Engineer: What surface of the target does this binder cover?

Analyst: A long stretch of bacterial peptide deformylase, from an N-terminal helix, across exposed hydrophobic side chains, to a C-terminal region with several acidic residues. The structures and binding effects are computed rather than measured, and may be mistaken.

Engineer: The target sequence is MKSKPVSKDELQRNYVQRFLDDLVDTCIAANGAGIAAPQVGINRQIIIVNLEKPNSRYPDREGYPTTIAINPVVKHMSKNLSSDWEGDLSFGLRGLVPRPESCEIHFWDRQGRDRKIKLSGFVARVFQHEIDHLHGILLIDRVKHKETICEVSEWQKYWGDRKSLPEPIGDPYKFPEEL

The starting 94-residue minibinder, our first parent sequence, is DDDDDFLSPEEFFENFLEYNKAQTKKFDEIVEIIRKNGGKISKKSFKKKLKKRDYIILRLQKRFFGGDEDLFEELEKKIEKEFDDDFDDDFDDD

Structure prediction before any mutation:
């Protein structure tokens, strides 16, 4: 379940770089906000975040350049949490997930260069969602209010027209140490 | 040049199946939670989505490993078998 880190030697190989391109293409073809390599059978610490504008799936959300993150680690998570809807295209499920409002992500870019980015809001949520996959953690493992777990088709019937949520932004949520 | 530790086809498929088994074991929990809260979920529709995902991923792997067609035929047959024979024991047909 837990993924293995990528070495710099591995990252320099042409077929690994080609895999990264095709993982991006797979994410885009699935119209996903991101994808992690374990979801395609590669048990390695690689994620893609695909939030570049224009974005038909999230037209009203903050955009972010398409990002390949190698060996990513979540740092400096804020104590305050916010809850928002998350989905997983692989399973067609949605749920209301509490997460730190802000965090810092440390990772290698595809050239093996160290990167540190400070994120908040929706973009921070997407990065944390994809990094969870590297640890075998699903959005359903983090949903606080289990009644919010539903199929996408049921989400549109029940939640899509409603402006209220079962609970607003809640109290700080304690994260597992392995993130 | 495809014999790297990073992209071993056999290890890839084993990891893929392990990931999918973890997801499948959580399926009964997901169905129970949704139904207890008045929602609907189709086990048949969910199973179909998992199978479609597995074939998309297999096509991706054929593109990169580019090689042993007999191995990829074997993997394809394992996908079909998992959803036809072994999958039924863990799911309700509602």
């Amino acid at each position: 379940m837990k993924s293995k880190p990528v070495s710099k030697d591995e990252l320099q190989r042409n077929y690994v770089q080609r895999f990264l391109d095709d993982l991006v293409d797979t994410c885009i073809a699935a119209n996903g906000a991101g994808i992690a390599a374990p979801q395609v059978g590669i048990n390695r610490q690689i994620i893609i975040v695909n939030l570049e504008k224009p974005n038909s799936r999230y037209p009203d959300r903050e955009g972010y350049p398409t990002t390949i993150a190698i060996n990513p680690v979540v740092k400096h998570m804020s104590k305050n949490l916010s809850s928002d809807w998350e989905g997983d295209l692989s399973f067609g499920l949605r749920g209301l997930v509490p997460r730190p409002e802000s965090c810092e992500i440390h990772f290698w870019d595809r050239q093996g260069r160290d990167r540190k980015i400070k994120l908040s809001g929706f973009v921070a949520r997407v990065f944390q969602h994809e990094i969870d996959h590297l640890h075998g953690i699903l959005l359903i493992d983090r949903v606080k209010h289990k009644e919010t777990i539903c199929e996408v088709s049921e989400w549109q019937k029940y939640w899509g027209d409603r402006k209220s949520l079962p609970e607003p932004i809640g109290d700080p949520y304690k994260f597992p140490e392995e993130l | 040049d495809d014999d790297d530790d990073f992209l071993s086809p056999e290890e890839f498929f084993e990891n893929f199946l392990e990931y999918n088994k973890a997801q499948t074991k959580k399926f009964d929990e997901i169905v129970e939670i949704i139904r207890k809260n008045g929602g609907k979920i189709s086990k048949k529709s969910f199973k179909k989505k998992l199978k479609k995902r597995d074939y998309i991923i297999l096509r991706l792997q054929k593109r990169f490993f580019g090689g042993d067609e007999d191995l990829f035929e074997e993997l394809e047959k394992k996908i079909e078998k998992e959803f036809d024979d072994d999958f039924d024991d863990d799911f309700d047909d509602d």

Is this binder improved by Q23L with R53F?

Analyst: It appears so, in the prediction. On helix 1, L23 keeps target F91 and adds L138. On helix 2, F53 keeps target S90 and adds L89. Both swaps plausibly suit these nonpolar neighbours, even though two polar links, from binder Q61 and R63, drop out. This mutant becomes the parent sequence.

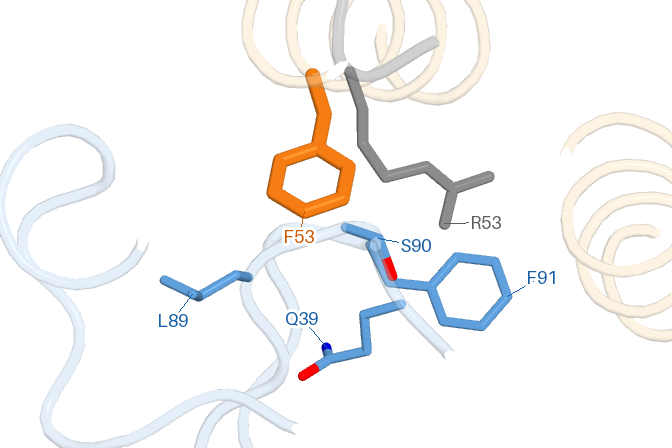
R53F near target Q39, L89, S90 and F91, with the old side chain gray, the new one orange and target residues blue. Each close-up shows one of several predicted models, with close polar atoms joined by dashes; the discussion ignores those that don't recur across predictions.

Engineer: Does binding rise after G39K and L60M?

Analyst: Yes, predicted binding rises. Loop residue G39 has no lasting contact, whereas lysine hydrogen-bonds to the backbone of target E147 and rests against Y158. In helix 2, L60 touches target T26; flexible methionine also reaches F19, D22, L23 and V40. Either could explain the gain, and both are kept.

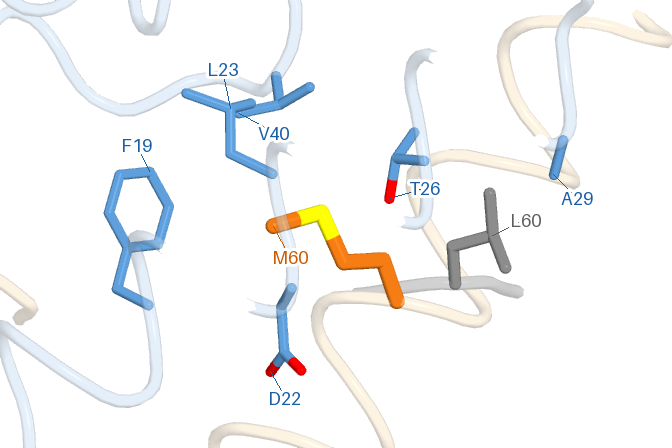
L60M among target F19, D22, L23, T26 and V40.

Engineer: Tell me what F6N with K49R does to affinity.

Analyst: Predicted affinity is about unchanged. Loop residue 6 gives up target Y15, V16 and F19 and only grazes R44, while R49 in helix 2 settles closer to target S90 and G92. Either the effects cancel or neither matters much. The parent sequence stays.

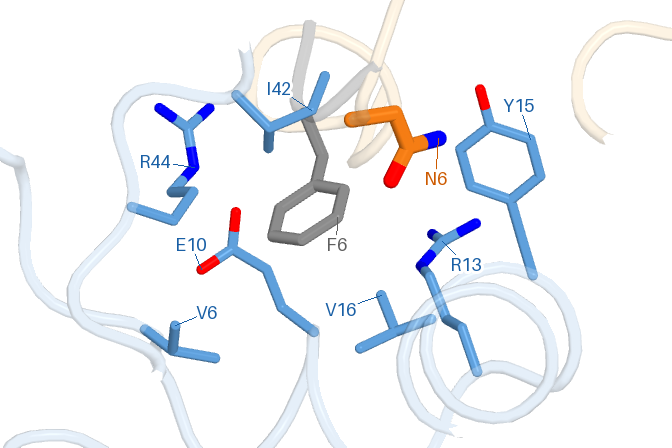
F6N near target Y15, V16 and R44.

Engineer: Characterise the effect of F16K with F46I.

Analyst: Neutral: modelled binding barely moves, so neither is kept. Position 16 in helix 1 only skims the target either way. In helix 2, I46 retains target F91 and adds L93 and E151, so a ring seems dispensable there.

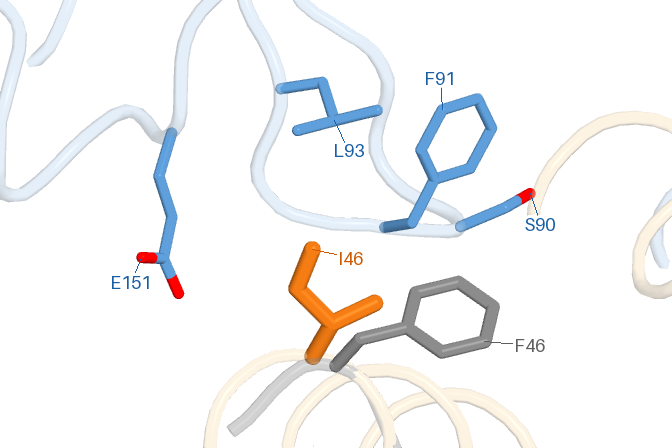
F46I beside target F91, L93 and E151.

Engineer: Should I expect K26F with K40R to leave binding intact, or change it?

Analyst: Expect a large change for the worse. K26 in helix 1 lies along target F91, L138 and I140 and forms a salt bridge with D141; phenylalanine retains only L138. In the loop, R40 loses the backbone hydrogen bond to target Y158. Both losses may contribute, and the mutant is dropped.

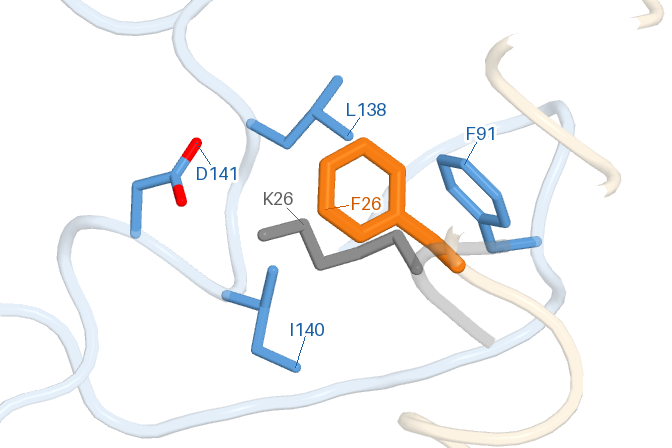
K26F beside target F91, L138, I140 and D141.

Engineer: Do F6Q and L7F improve the binder?

Analyst: The prediction says they do. Q6 keeps only target Y15, but F7 holds leucine's contacts with Y15, F19 and I42 and adds R44. Binder D5 also gains a salt bridge with target R13. One ring may serve this loop better at 7 than at 6. Both swaps join the parent sequence.

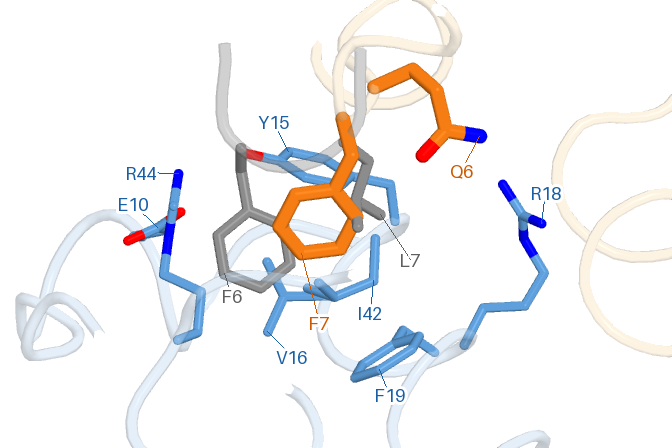
F6Q and L7F near target Y15, F19, I42 and R44, with the old binder laid onto the new pose.

Engineer: Does binding rise after L23E and F64W?

Analyst: No, predicted binding falls sharply. E23 hydrogen-bonds to target S90 but loses L138, leaving a charge against F91. W64 in helix 2 keeps target F19 but trades Y15 and R18 for V40 and I42. Misplaced charge or extra bulk could be responsible. Neither is kept.

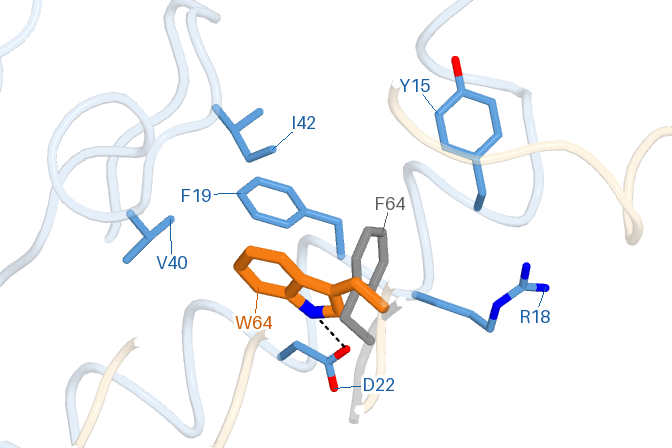
F64W among target Y15, R18, F19, V40 and I42.

Engineer: What do I41V, I57V and E80N do to affinity?

Analyst: They raise predicted affinity, and all are carried forward. The smaller valines keep the same partners, target E151 for loop position 41 and V40 for position 57 in helix 2. Position 80 in helix 3 stays off the interface. The contacts don't explain this gain.

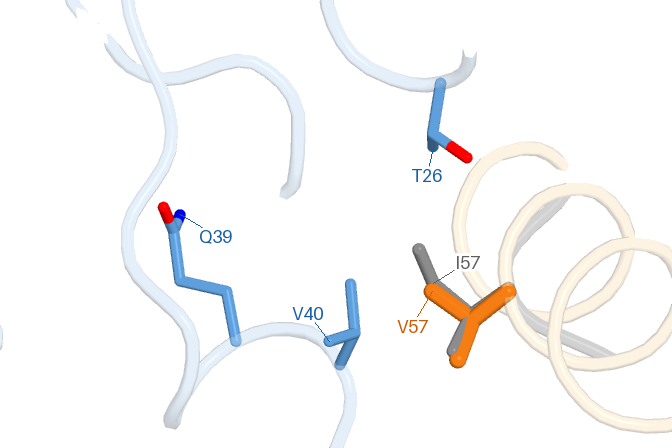
I57V near target T26, Q39 and V40.

Engineer: How would you characterise L50S with Q61I?

Analyst: Unfavourable: computed binding suffers. Both sit in helix 2, where position 50 hardly meets the target either way. In the current parent sequence, Q61 hydrogen-bonds to the backbone of target V40, which isoleucine's side chain cannot do. Binder N15 also loses its bond to target G41. Those losses may be the cost, and the mutant is discarded.

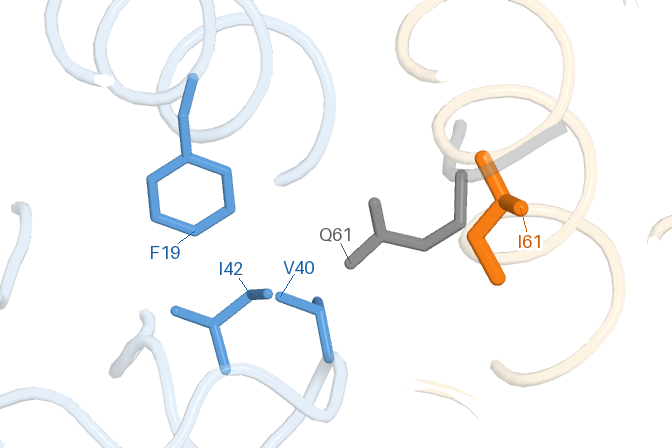
Q61I near target F19, V40 and I42.

Engineer: Should I expect F12V with I30M to change binding?

Analyst: Expect it to stay about intact. In helix 1, V12 keeps target G41 and exchanges V40 for I42, while M30 exchanges target I149 for L93 and I140. These look like even hydrophobic trades, and the parent sequence stands.

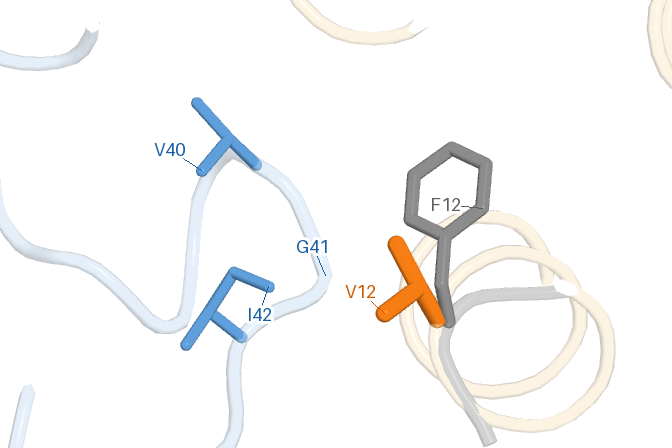
F12V beside target V40, G41 and I42.

Engineer: Is the binder improved by F7Y with F53N?

Analyst: It appears not; predicted binding worsens greatly. Y7 loses only target R44. F53, by now touching target I35, Q39, L89 and S90, keeps just S90 as asparagine. I suspect the missing ring, though the swaps aren't separated. Both are rejected.

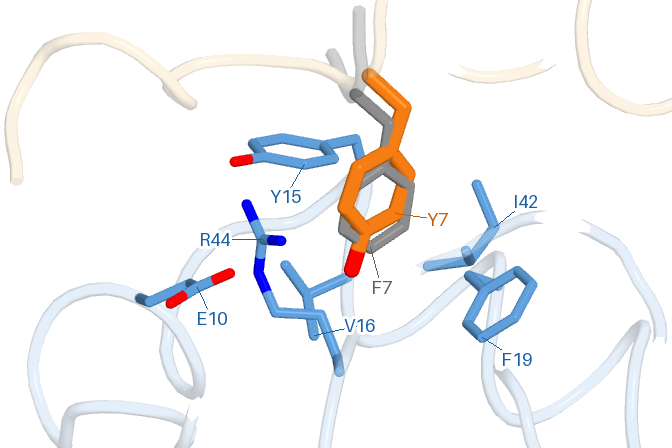
F7Y near target Y15, F19, I42 and R44.

Engineer: Does binding rise after K39R and S42Y?

Analyst: No, it falls in the model. R39 keeps target Y158 but loses the backbone bond to E147, and binder K40 loses its bond to Y158. Y42 keeps its backbone bond to target E151 and adds side-chain contact. Larger residues may unsettle this loop, so the parent sequence stays.

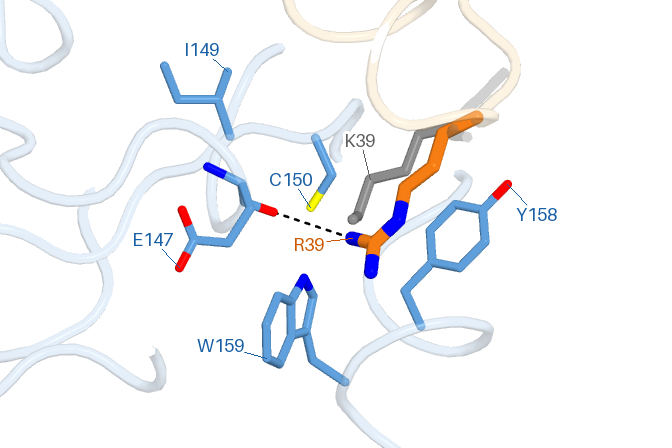
K39R near target E147 and Y158.

Engineer: Tell me what F46W with L50F does to affinity.

Analyst: It lowers predicted affinity. W46 leaves target F91 for L93 and a hydrogen bond to E151, while F50 moves against S90 and F91. Binder I34 loses target L93, perhaps because the larger rings crowd the patch. Neither swap is retained.

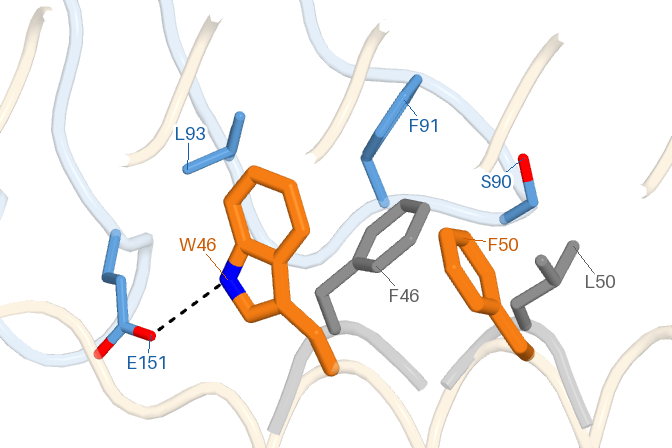
F46W and L50F around target S90, F91, L93 and E151.

Engineer: Characterise the effect of L23K with K26N.

Analyst: Unfavourable: modelled binding weakens. K23 gains a salt bridge with target D88 and a hydrogen bond to S90 but, like glutamate earlier, loses L138. The shorter N26 makes no lasting contact. The new polar links apparently don't repay those losses, and the mutant is dropped.

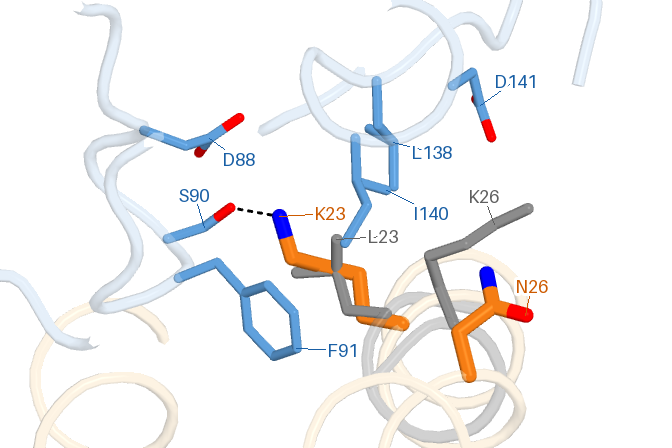
L23K and K26N near target D88, S90, F91, L138, I140 and D141.

Engineer: Should I expect N37R, V41D and F46I to leave binding intact?

Analyst: No, expect it to be much worse. R37 in helix 1 goes from touching target E147 to bonding with the E147 and I149 backbone and pairing with E154. But D41 loses target E151, I46 trades F91 for L93, and binder I34 and K39 lose contacts too. Since F46I was tolerated in an earlier pair, I suspect repulsion between D41 and target E151. None is kept.

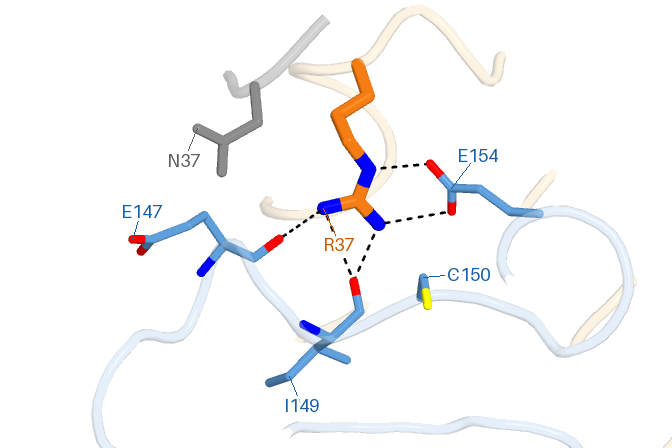
N37R near target E147, I149 and E154, with the old binder laid onto the new pose.

Engineer: Do Q61K and F64L improve the binder?

Analyst: It appears not; the prediction hardly changes. K61 replaces the backbone bond to target V40 with contact on F19 and V40 and a salt bridge to D22. L64 keeps target R18 and F19 and adds D22. Binder M60 loses target F19, D22 and L23, perhaps cancelling those gains. The parent sequence stays.

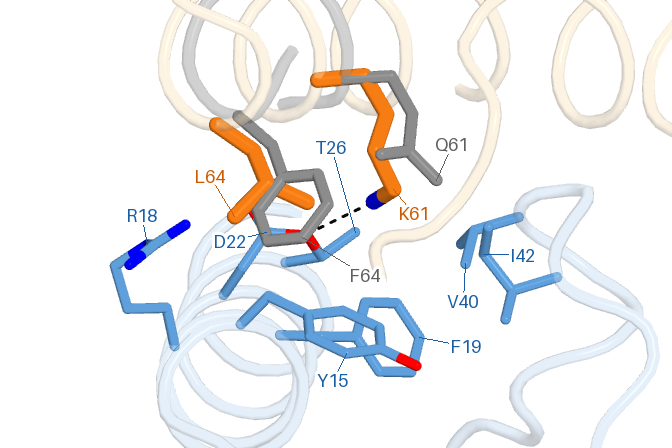
Q61K and F64L near target R18, F19, D22 and V40.

Engineer: Which design comes out best?

Analyst: The one carrying F6Q, L7F, Q23L, G39K, I41V, R53F, I57V, L60M and E80N. It is predicted to bind far better than the start, with a confidently modelled interface.

Its sequence is DDDDDQFSPEEFFENFLEYNKALTKKFDEIVEIIRKNGKKVSKKSFKKKLKKFDYIVLRMQKRFFGGDEDLFEELEKKINKEFDDDFDDDFDDD

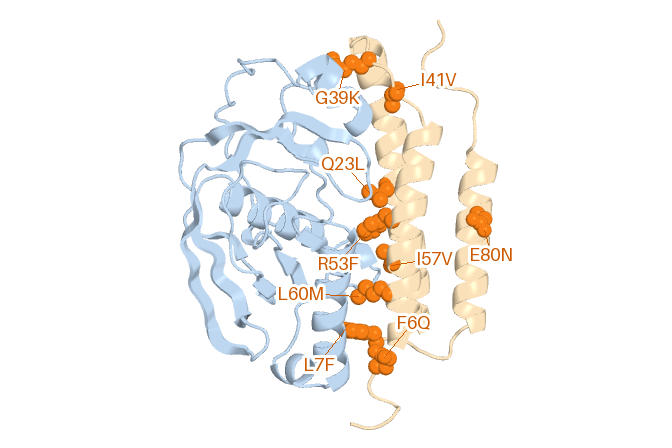
The whole final complex, with the target pale blue, the binder pale orange and side chains that differ from the start as orange spheres.

Engineer: What does this target want from a binder?

Analyst: The swaps come in groups, so individual credit is inferred. The predictions favor hydrophobic anchors: binder F7 against target Y15, F19 and I42; L23 against F91 and L138; F53 against I35 and L89; and M60 against F19, L23 and V40. They also favor lysine at binder 26, spanning target I140 to reach D141, lysine at 39 for the E147 backbone, and a residue at 61 able to make a polar link. Binder positions 6, 12, 16, 30 and 49 look more forgiving.

They disfavor charge at binder 23, losing the lysine at 26 or the ring at 53, an acid at 41, and extra bulk in the 39–42 loop, at 46 and 50 together, or at 64. New salt bridges seem a poor bargain when they cost hydrophobic contact.